# Fitting an antibody to a DUF427 protein

A surface that mixes exposed rings with charged side chains poses a chemical problem: a binder has to cover the greasy parts without stranding the polar ones away from water. Our target, a DUF427 domain-containing protein from Streptomycetaceae, offers such a surface, and our binder is an antibody Fv.

Target sequence: MTPHSPGTSTGTGTGTGAHRVEVVPGTQHVTVTIDGRVVAESRRPLLLFETGLPVRYYLPPQDVDLSLFEPTDTHTTCPFKGEAAYWTYRGTEGGGGPRPDVVWAYPDPLDTVAEIKDHLSFYDTVADISVKDTD

Starting design: VH: QVQLVQSGAEVKKPGASVKVSCRASGYAIADYGVHWVRQAPGQGLEWMGWSLPYLGKTNYTQKFQGRVTLTTDTSINTAYMELSRLRPDDTAVYYCARIGYSEHGFTIDSPWGQGTLVTVSS VL: QSVLTQPPSASGSPGQSVTISCTGTSNDVVRFALISWYQHHPGKAPKLMIYETRFRPSGVPDRFSGSKSGNTASLTVSGLQAEDEADYYCNSEARNGKYVFGGGTKLTVL

A model of the two together, with the target as the first chain:
């Protein structure tokens, strides 16, 4: 199903008539680039599948260069995942300015998605997210 | 085409209850749920609450605690907002709107219902 | 009173730009999260113009843009047209999955 929510690029149809969230460990090689700079690289993403939304890659914080980001006071609440916290990409000297609230995580996720605790995900309208399968 | 069509205008006395219906077409209301928003004459928009039929969950502002009941009948693709112990300052246009999902929460997305005027007067 | 503060009115001439602000009072009720903007012509249902602070839904003209700095969000309407005359509301999540609208701004096109 195409999502009716703003901010997603694709969606898949339902199957059950209920909202579902499923977290699956992946082996994909995920590289995240903002304004030409690699900010994250992981071979152990969590894949989050949610009704009506494209797949999201949640990366362990150890695989993200957190020094490039500044936490913000932005918080949102999802009834299915919990309260999200946000980070702004600081930008680079001589590059573009800051990219506000481009990264989110769930520090205390709901039990049904406990696996994503502190894992970071990126807006794909700001970040270039490269995903390659590995064998 | 996706639509929300609401029940017609109502006139009520103080102390009564009103139940506004919101029927979805073009999609299954069970998959999304609805927001409820009202606008009193000369006032701004006021968020009342949302319902999520697939999780059996509701939420609403503290202002309406104990007076509002949000339900959904998925067999007829219809959501309901019931407001009890009506007061004259509950006179407003009441809207339903489809819940829009994002990765972190909800938007109040399209479609919106056409609105239902509820007038409370003695 | 709303915990999101908007100016009660704004105005501009056709072709000009106008910016409408929305300032959070920052407390346990409202965290000034990702901001949505709604256009409301009297007698019609509201319309979502901006979501998650800066994105436009399909069908919304690119002369509408949104931004945030600190606890103030802004809706900018450039190239004003007569049909832009409407009330504009910001909306944000309060804690625990509740939502709140700003008080609204009446935009007049002169």
């Amino acid at each position: 199903m195409t999502p009716h929510s703003p901010g997603t690029s694709t969606g898949t149809g339902t199957g059950t008539g209920a909202h579902r969230v499923e977290v699956v460990p992946g082996t994909q090689h995920v590289t995240v680039t903002i304004d030409g700079r690699v900010v994250a690289e992981s071979r152990r993403p969590l894949l989050l599948f949610e009704t009506g939304l494209p797949v999201r890659y949640y990366l362990p914080p150890q695989d993200v260069d957190l020094s490039l980001f500044e936490p913000t006071d932005t918080h949102t609440t999802c009834p299915f995942k919990g309260e999200a916290a946000y980070w702004t990409y600081r930008g680079t000297e001589g590059g573009g300015g800051p990219r506000p609230d481009v990264v989110w995580a769930y520090p205390d996720p709901l039990d049904t998605v406990a696996e994503i605790k502190d894992h970071l995900s990126f807006y794909d309208t700001v970040a270039d997210i490269s995903v390659k399968d590995t064998d | 085409q996706v639509q929300l069509v609401q029940s017609g205008a109502e006139v009520k006395k103080p102390g009564a209850s009103v139940k506004v219906s919101c029927r979805a077409s073009g999609y299954a209301i069970a998959d999304y749920g609805v927001h409820w928003v009202r606008q009193a004459p000369g006032q701004g928009l006021e968020w009342m609450g949302w319902s999520l039929p697939y999780l059996g969950k509701t939420n609403y502002t503290q202002k309406f605690q104990g007076r509002v009941t949000l339900t959904t009948d998925t067999s007829i693709n219809t959501a309901y907002m019931e407001l009890s112990r009506l007061r004259p300052d509950d006179t407003a246009v009441y809207y339903c709107a489809r819940i829009g999902y994002s990765e972190h929460g909800f938007t109040i997305d399209s479609p919106w219902g056409q609105g239902t005027l509820v007038t409370v007067s003695s | 009173q709303s915990v999101l503060t908007q100016p009660p009115s704004a105005s501009g001439s056709p072709g000009q730009s106008v910016t409408i602000s929305c300032t959070g009072t920052s407390n346990d009720v409202v965290r000034f999260a990702l901001i949505s903007w709604y256009q409301h012509h009297p007698g019609k249902a509201p319309k979502l113009m901006i979501y998650e602070t800066r994105f436009r839904p399909s069908g919304v003209p690119d002369r509408f843009s949104g931004s945030k700095s600190g606890n103030t969000a802004s809706l900018t309407v450039s190239g004003l047209q007569a049909e832009d005359e409407a009330d504009y509301y910001c909306n944000s999540e309060a804690r625990n999955g509740k939502y709140v609208f700003g008080g609204g701004t009446k935009l007049t096109v002169l």

Heavy- and light-chain residues carry the prefixes H: and L:, and target residues carry none. Numbering runs sequentially along each chain and follows no antibody scheme. All structures and binding outcomes here are computed, not measured. Each step makes one change to the running best and is compared with it.

## The CDR-H3 loop

Step 1. H:S102 only grazes L53. Is H:S102T predicted to enhance affinity, reduce it or leave it alone?

Result: Affinity-enhancing, by prediction. The binder shifts, but threonine still only grazes L53, so the contacts do not explain the gain. Its branched side chain may restrain the loop. The change joins the running best.

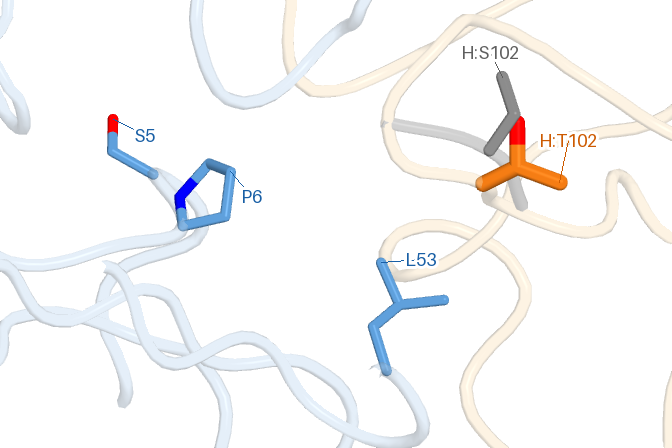
H:S102T near S5, P6 and L53, with the old side chain gray, the new one orange and target residues blue. Here and below, any dashes link polar atoms that lie close in one sampled model; the text goes by what most predictions agree on, which may be fewer bonds.

Step 2. H:E103 rests against R56 and W104, forms a salt bridge with R56 and shares a backbone hydrogen bond with the target's Y106. How does H:E103H affect the modelled bound state?

Result: The modelled bound state is destabilised, so glutamate stays. Histidine touches L53 and R56, hydrogen-bonds to R56 and has backbone bonds with K81 and Y106, while L:F32 gains one with H75. The salt bridge and W104 contact are gone, however. A mostly neutral ring is probably a poorer partner for arginine than a carboxylate is.

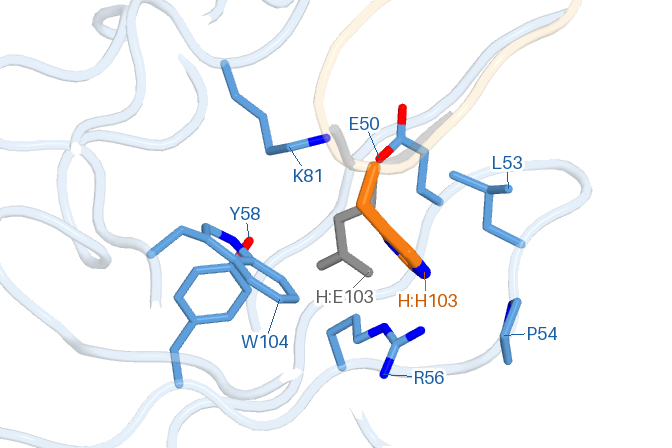
H:E103H among E50, L53, P54, R56, K81 and W104.

Step 3. H:E103 still pairs with R56 and lies against W104. Does H:E103L strengthen predicted binding?

Result: No, predicted binding gets far weaker, and the change is dropped. The complex cannot be modelled reliably, so there are no new contacts to read. A plausible cause is that leucine offers the charge on R56 no partner.

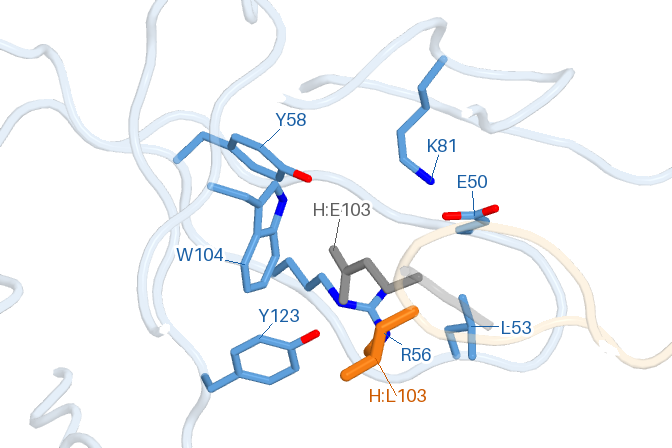
H:E103L with E50, L53, R56, K81, W104 and Y123.

Step 4. H:F106 sits against P79. If we introduce H:F106Y, should we expect the binder to improve?

Result: No, expect a decline, so phenylalanine remains. Tyrosine keeps the P79 contact, the binder moves, and H:Y101 reaches L53. The added hydroxyl finds no hydrogen bond on the target and may be costly to pull out of water.

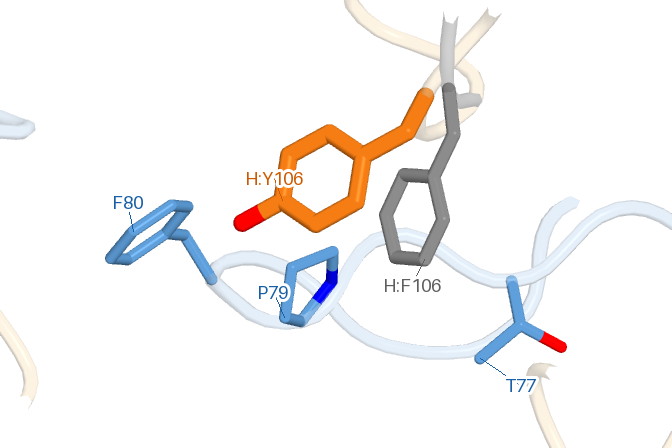
H:F106Y beside T77, P79 and F80.

## Light-chain loops and H:102

Step 5. L:R95, in CDR-L3, makes no lasting contact with the target. Does L:R95G hurt predicted binding?

Result: No, it is predicted to help, and it enters the running best. Glycine makes no lasting contact either, but the binder resettles: H:D31 hydrogen-bonds to the G17 backbone, H:Y54 meets G17, and L:Y51 meets the target's H4. The benefit looks indirect, perhaps because a smaller, more flexible residue lets the loops adjust.

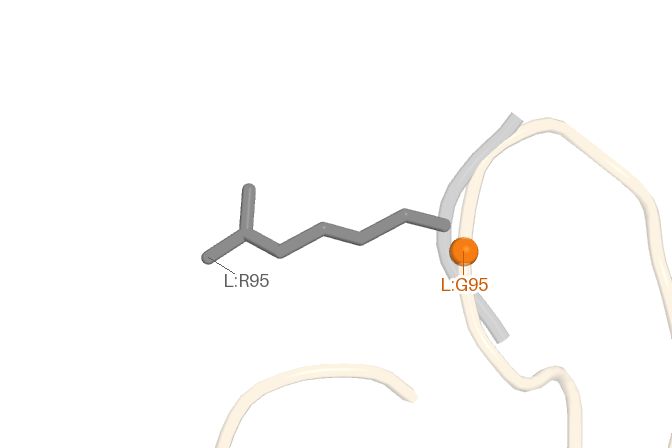
L:R95G, with the old binder overlaid on the new pose and no target residue near enough to draw.

Step 6. H:T102 now brushes the target's H4 and L53. How should we classify the predicted effect of the reversal, H:T102S, on affinity?

Result: Strongly affinity-reducing in the model, so threonine stays. Serine brushes the same residues plus P6, which hardly accounts for the drop. Threonine has now been preferred in two backgrounds, consistent with a role in shaping the loop.

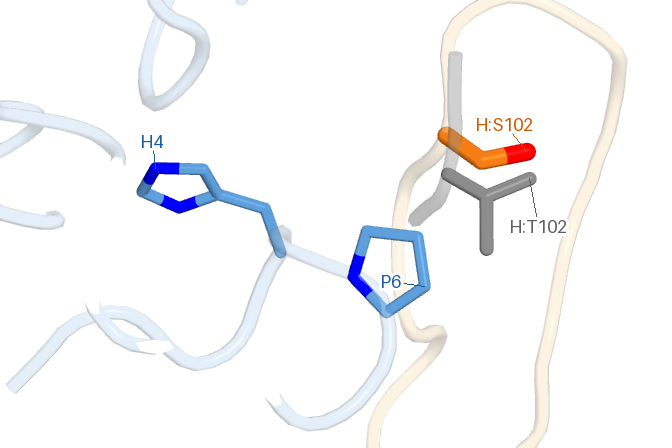
H:T102S near the target's H4 and P6.

Step 7. L:V30, in CDR-L1, has no consistent partner on the target. What does L:V30K do to the modelled bound state?

Result: The modelled bound state is about as stable as before, and valine is retained. Lysine skims D73 and H75 without forming a salt bridge. The binder shifts, losing the bond from H:D31 to G17 and the contact between L:Y51 and H4. Simply placing a positive charge near aspartate does not seem to be enough.

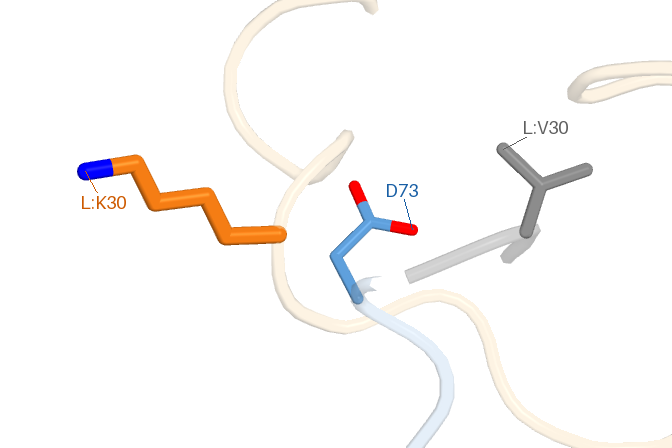
L:V30K near D73, with the old binder overlaid on the new pose.

## Around H19, P79 and F80

Step 8. H:Y54, in CDR-H2, lies against G17, H19 and F80. Does H:Y54D strengthen binding in the model?

Result: Yes, predicted binding strengthens, and the change is carried forward. Aspartate makes only glancing contact with A18 and H19. Elsewhere, H:F106 reaches F80, L:R31 forms a salt bridge with D73, and L:F55 meets V126, while L:Y51 leaves H4 and L:K68 loses a salt bridge with D101. Removing the bulky ring may let other residues seat better, so the gain need not come from the new charge.

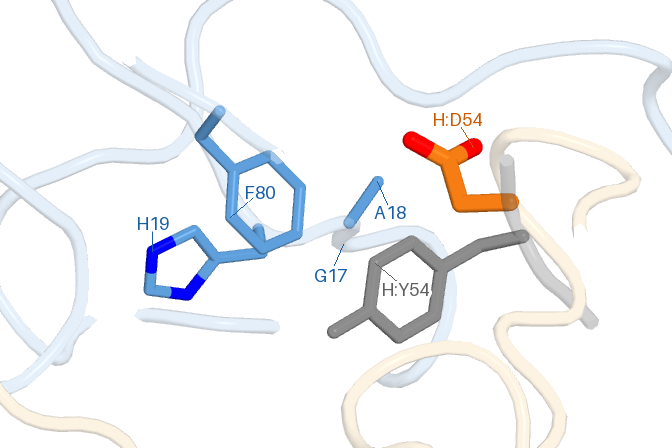
H:Y54D with G17, A18, H19 and F80.

Step 9. H:F106 now touches both P79 and F80. In this setting, should we expect H:F106Y to improve the binder?

Result: No, expect a large decline, and phenylalanine stays. Tyrosine keeps both contacts, but H:Y101 loses its hold on F80. As in step 4, the hydroxyl gains no bond to the target. This nonpolar patch seems to suit a plain ring at H:106.

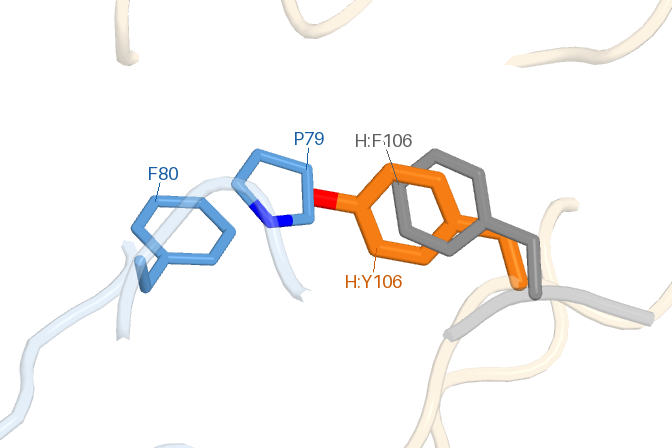
H:F106Y against P79 and F80.

## CDR-L2 and CDR-H3

Step 10. L:R54 hydrogen-bonds to the backbone of P100 and D101. Is L:R54Y predicted to hurt binding?

Result: No, predicted binding is essentially unchanged, and the running best keeps arginine. Tyrosine finds no stable contact. The salt bridge between L:R31 and D73 also goes, as does the packing of L:E52 against Y123 and L:F55 against V126. The contacts do not explain why this costs so little, though water may readily replace the arginine's bonds.

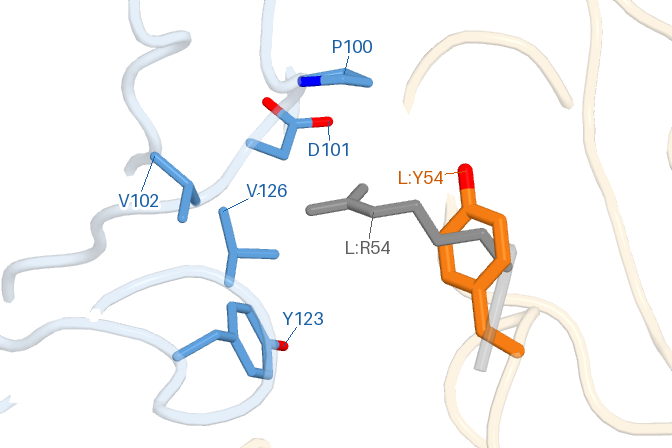
L:R54Y near P100, D101, V102, Y123 and V126.

Step 11. H:E103 now nestles against L53, R56 and W104, with its salt bridge to R56 and backbone bonds with K81 and Y106. Is H:E103I predicted to raise affinity, lower it or be neutral?

Result: Predicted affinity falls sharply, and the change is discarded. Isoleucine still touches R56 and W104 and keeps both backbone bonds, and H:H104 gains a hydrogen bond to Y86. The salt bridge and L53 contact are lost. As with leucine, the likely trouble is a hydrocarbon set against a charged arginine.

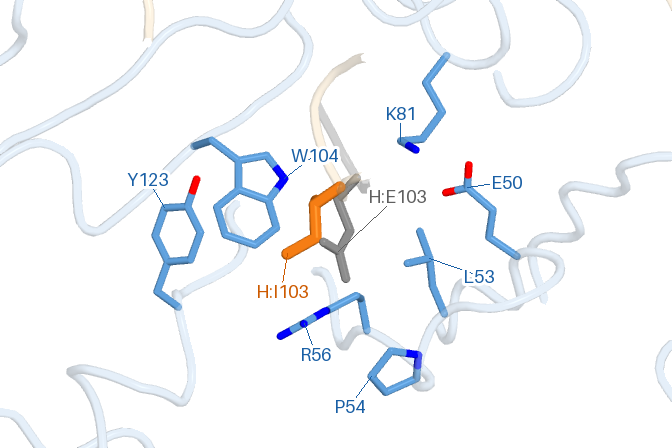
H:E103I among E50, L53, P54, R56, K81, W104 and Y123.

Step 12. With H:E103 and its salt bridge to R56 in place, how does H:E103Q affect the modelled bound state?

Result: The modelled bound state is destabilised, so glutamate is kept. Glutamine preserves the R56 and W104 contacts and both backbone bonds, but loses the salt bridge and L53. Because it is nearly the same shape as glutamate, it points to the charge as the missing ingredient. Both polar replacements cost less than the nonpolar ones, perhaps because they tolerate a charged neighbour better.

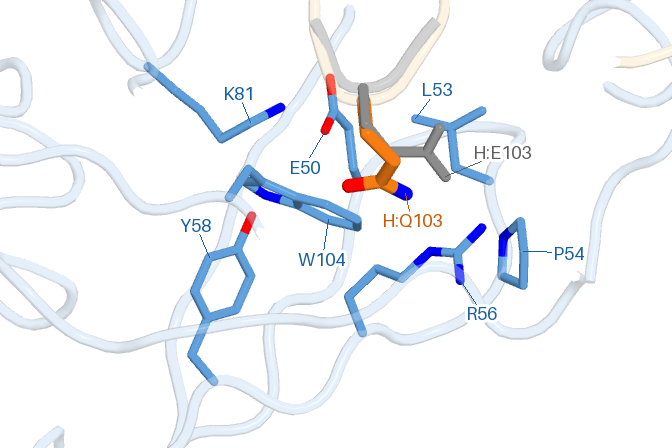
H:E103Q among E50, L53, P54, R56, K81 and W104.

Step 13. H:Y101 lies against H19 and F80. Does H:Y101N strengthen predicted binding?

Result: No, predicted binding gets much weaker, and tyrosine stays. Asparagine loses both contacts and just brushes L53. A short amide probably cannot replace the broad face that tyrosine presents to those rings.

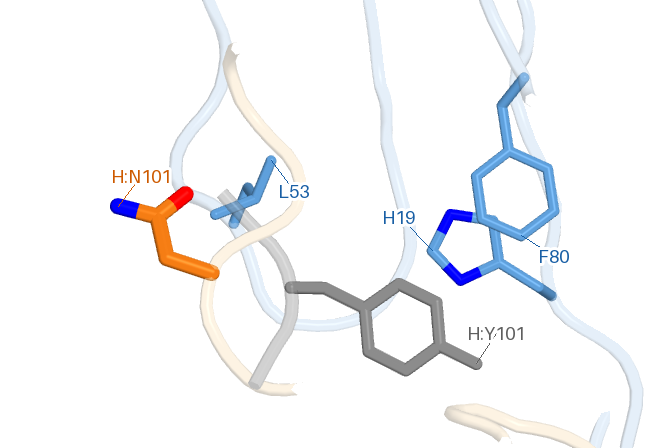
H:Y101N with H19, L53 and F80.

Step 14. L:R54 still bonds to the backbone of P100 and D101. If we introduce L:R54S, should we expect an improvement?

Result: No, expect no meaningful change, so arginine remains. Serine has no persistent target contact. L:R31 trades its D73 salt bridge for contact with H75, L:F32 loses its D73 contact and H75 backbone bond, and L:K68 regains its D101 salt bridge. With both tyrosine and serine tolerated, the bonds from L:R54 appear dispensable.

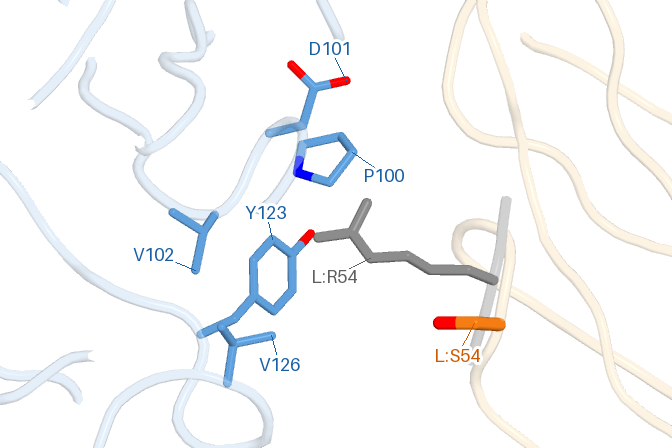
L:R54S near P100, D101, V102, Y123 and V126.

## The whole interface

The best design carries H:S102T, L:R95G and H:Y54D. It is predicted to bind far better than the starting design, and its interface is modelled with confidence.

Final design: VH: QVQLVQSGAEVKKPGASVKVSCRASGYAIADYGVHWVRQAPGQGLEWMGWSLPDLGKTNYTQKFQGRVTLTTDTSINTAYMELSRLRPDDTAVYYCARIGYTEHGFTIDSPWGQGTLVTVSS VL: QSVLTQPPSASGSPGQSVTISCTGTSNDVVRFALISWYQHHPGKAPKLMIYETRFRPSGVPDRFSGSKSGNTASLTVSGLQAEDEADYYCNSEAGNGKYVFGGGTKLTVL

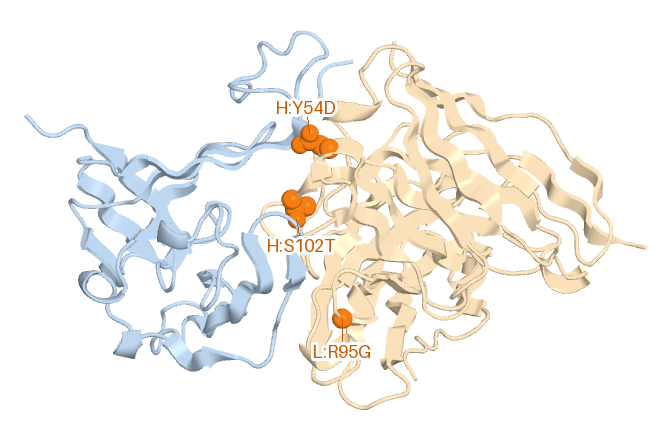
The final complex, with the target pale blue, the binder pale orange and side chains that differ from the start as orange spheres.

The predictions favor a negative charge at H:103 to pair with R56, a large ring at H:101 against H19 and F80, and phenylalanine at H:106 against P79 and F80. They also prefer threonine to serine at H:102, aspartate to tyrosine at H:54 and glycine to arginine at L:95, apparently through indirect effects. L:V30 and L:R54 tolerate the changes tried.

Other contacts support the modelled interface but are untested here. H:W50, H:L52 and H:L55 add nonpolar cover around P79 and F80, while H:H104 sits among T76, Y86, W104 and Y123. On the light chain, L:R31 pairs with D73, L:L34 touches Y86, L:E52 and L:F55 meet Y123, and L:E93 hydrogen-bonds to T77.

The predictions argue against neutral residues at H:103, especially nonpolar ones, against a hydroxyl on the H:106 ring, and against shrinking H:Y101 to a small polar side chain.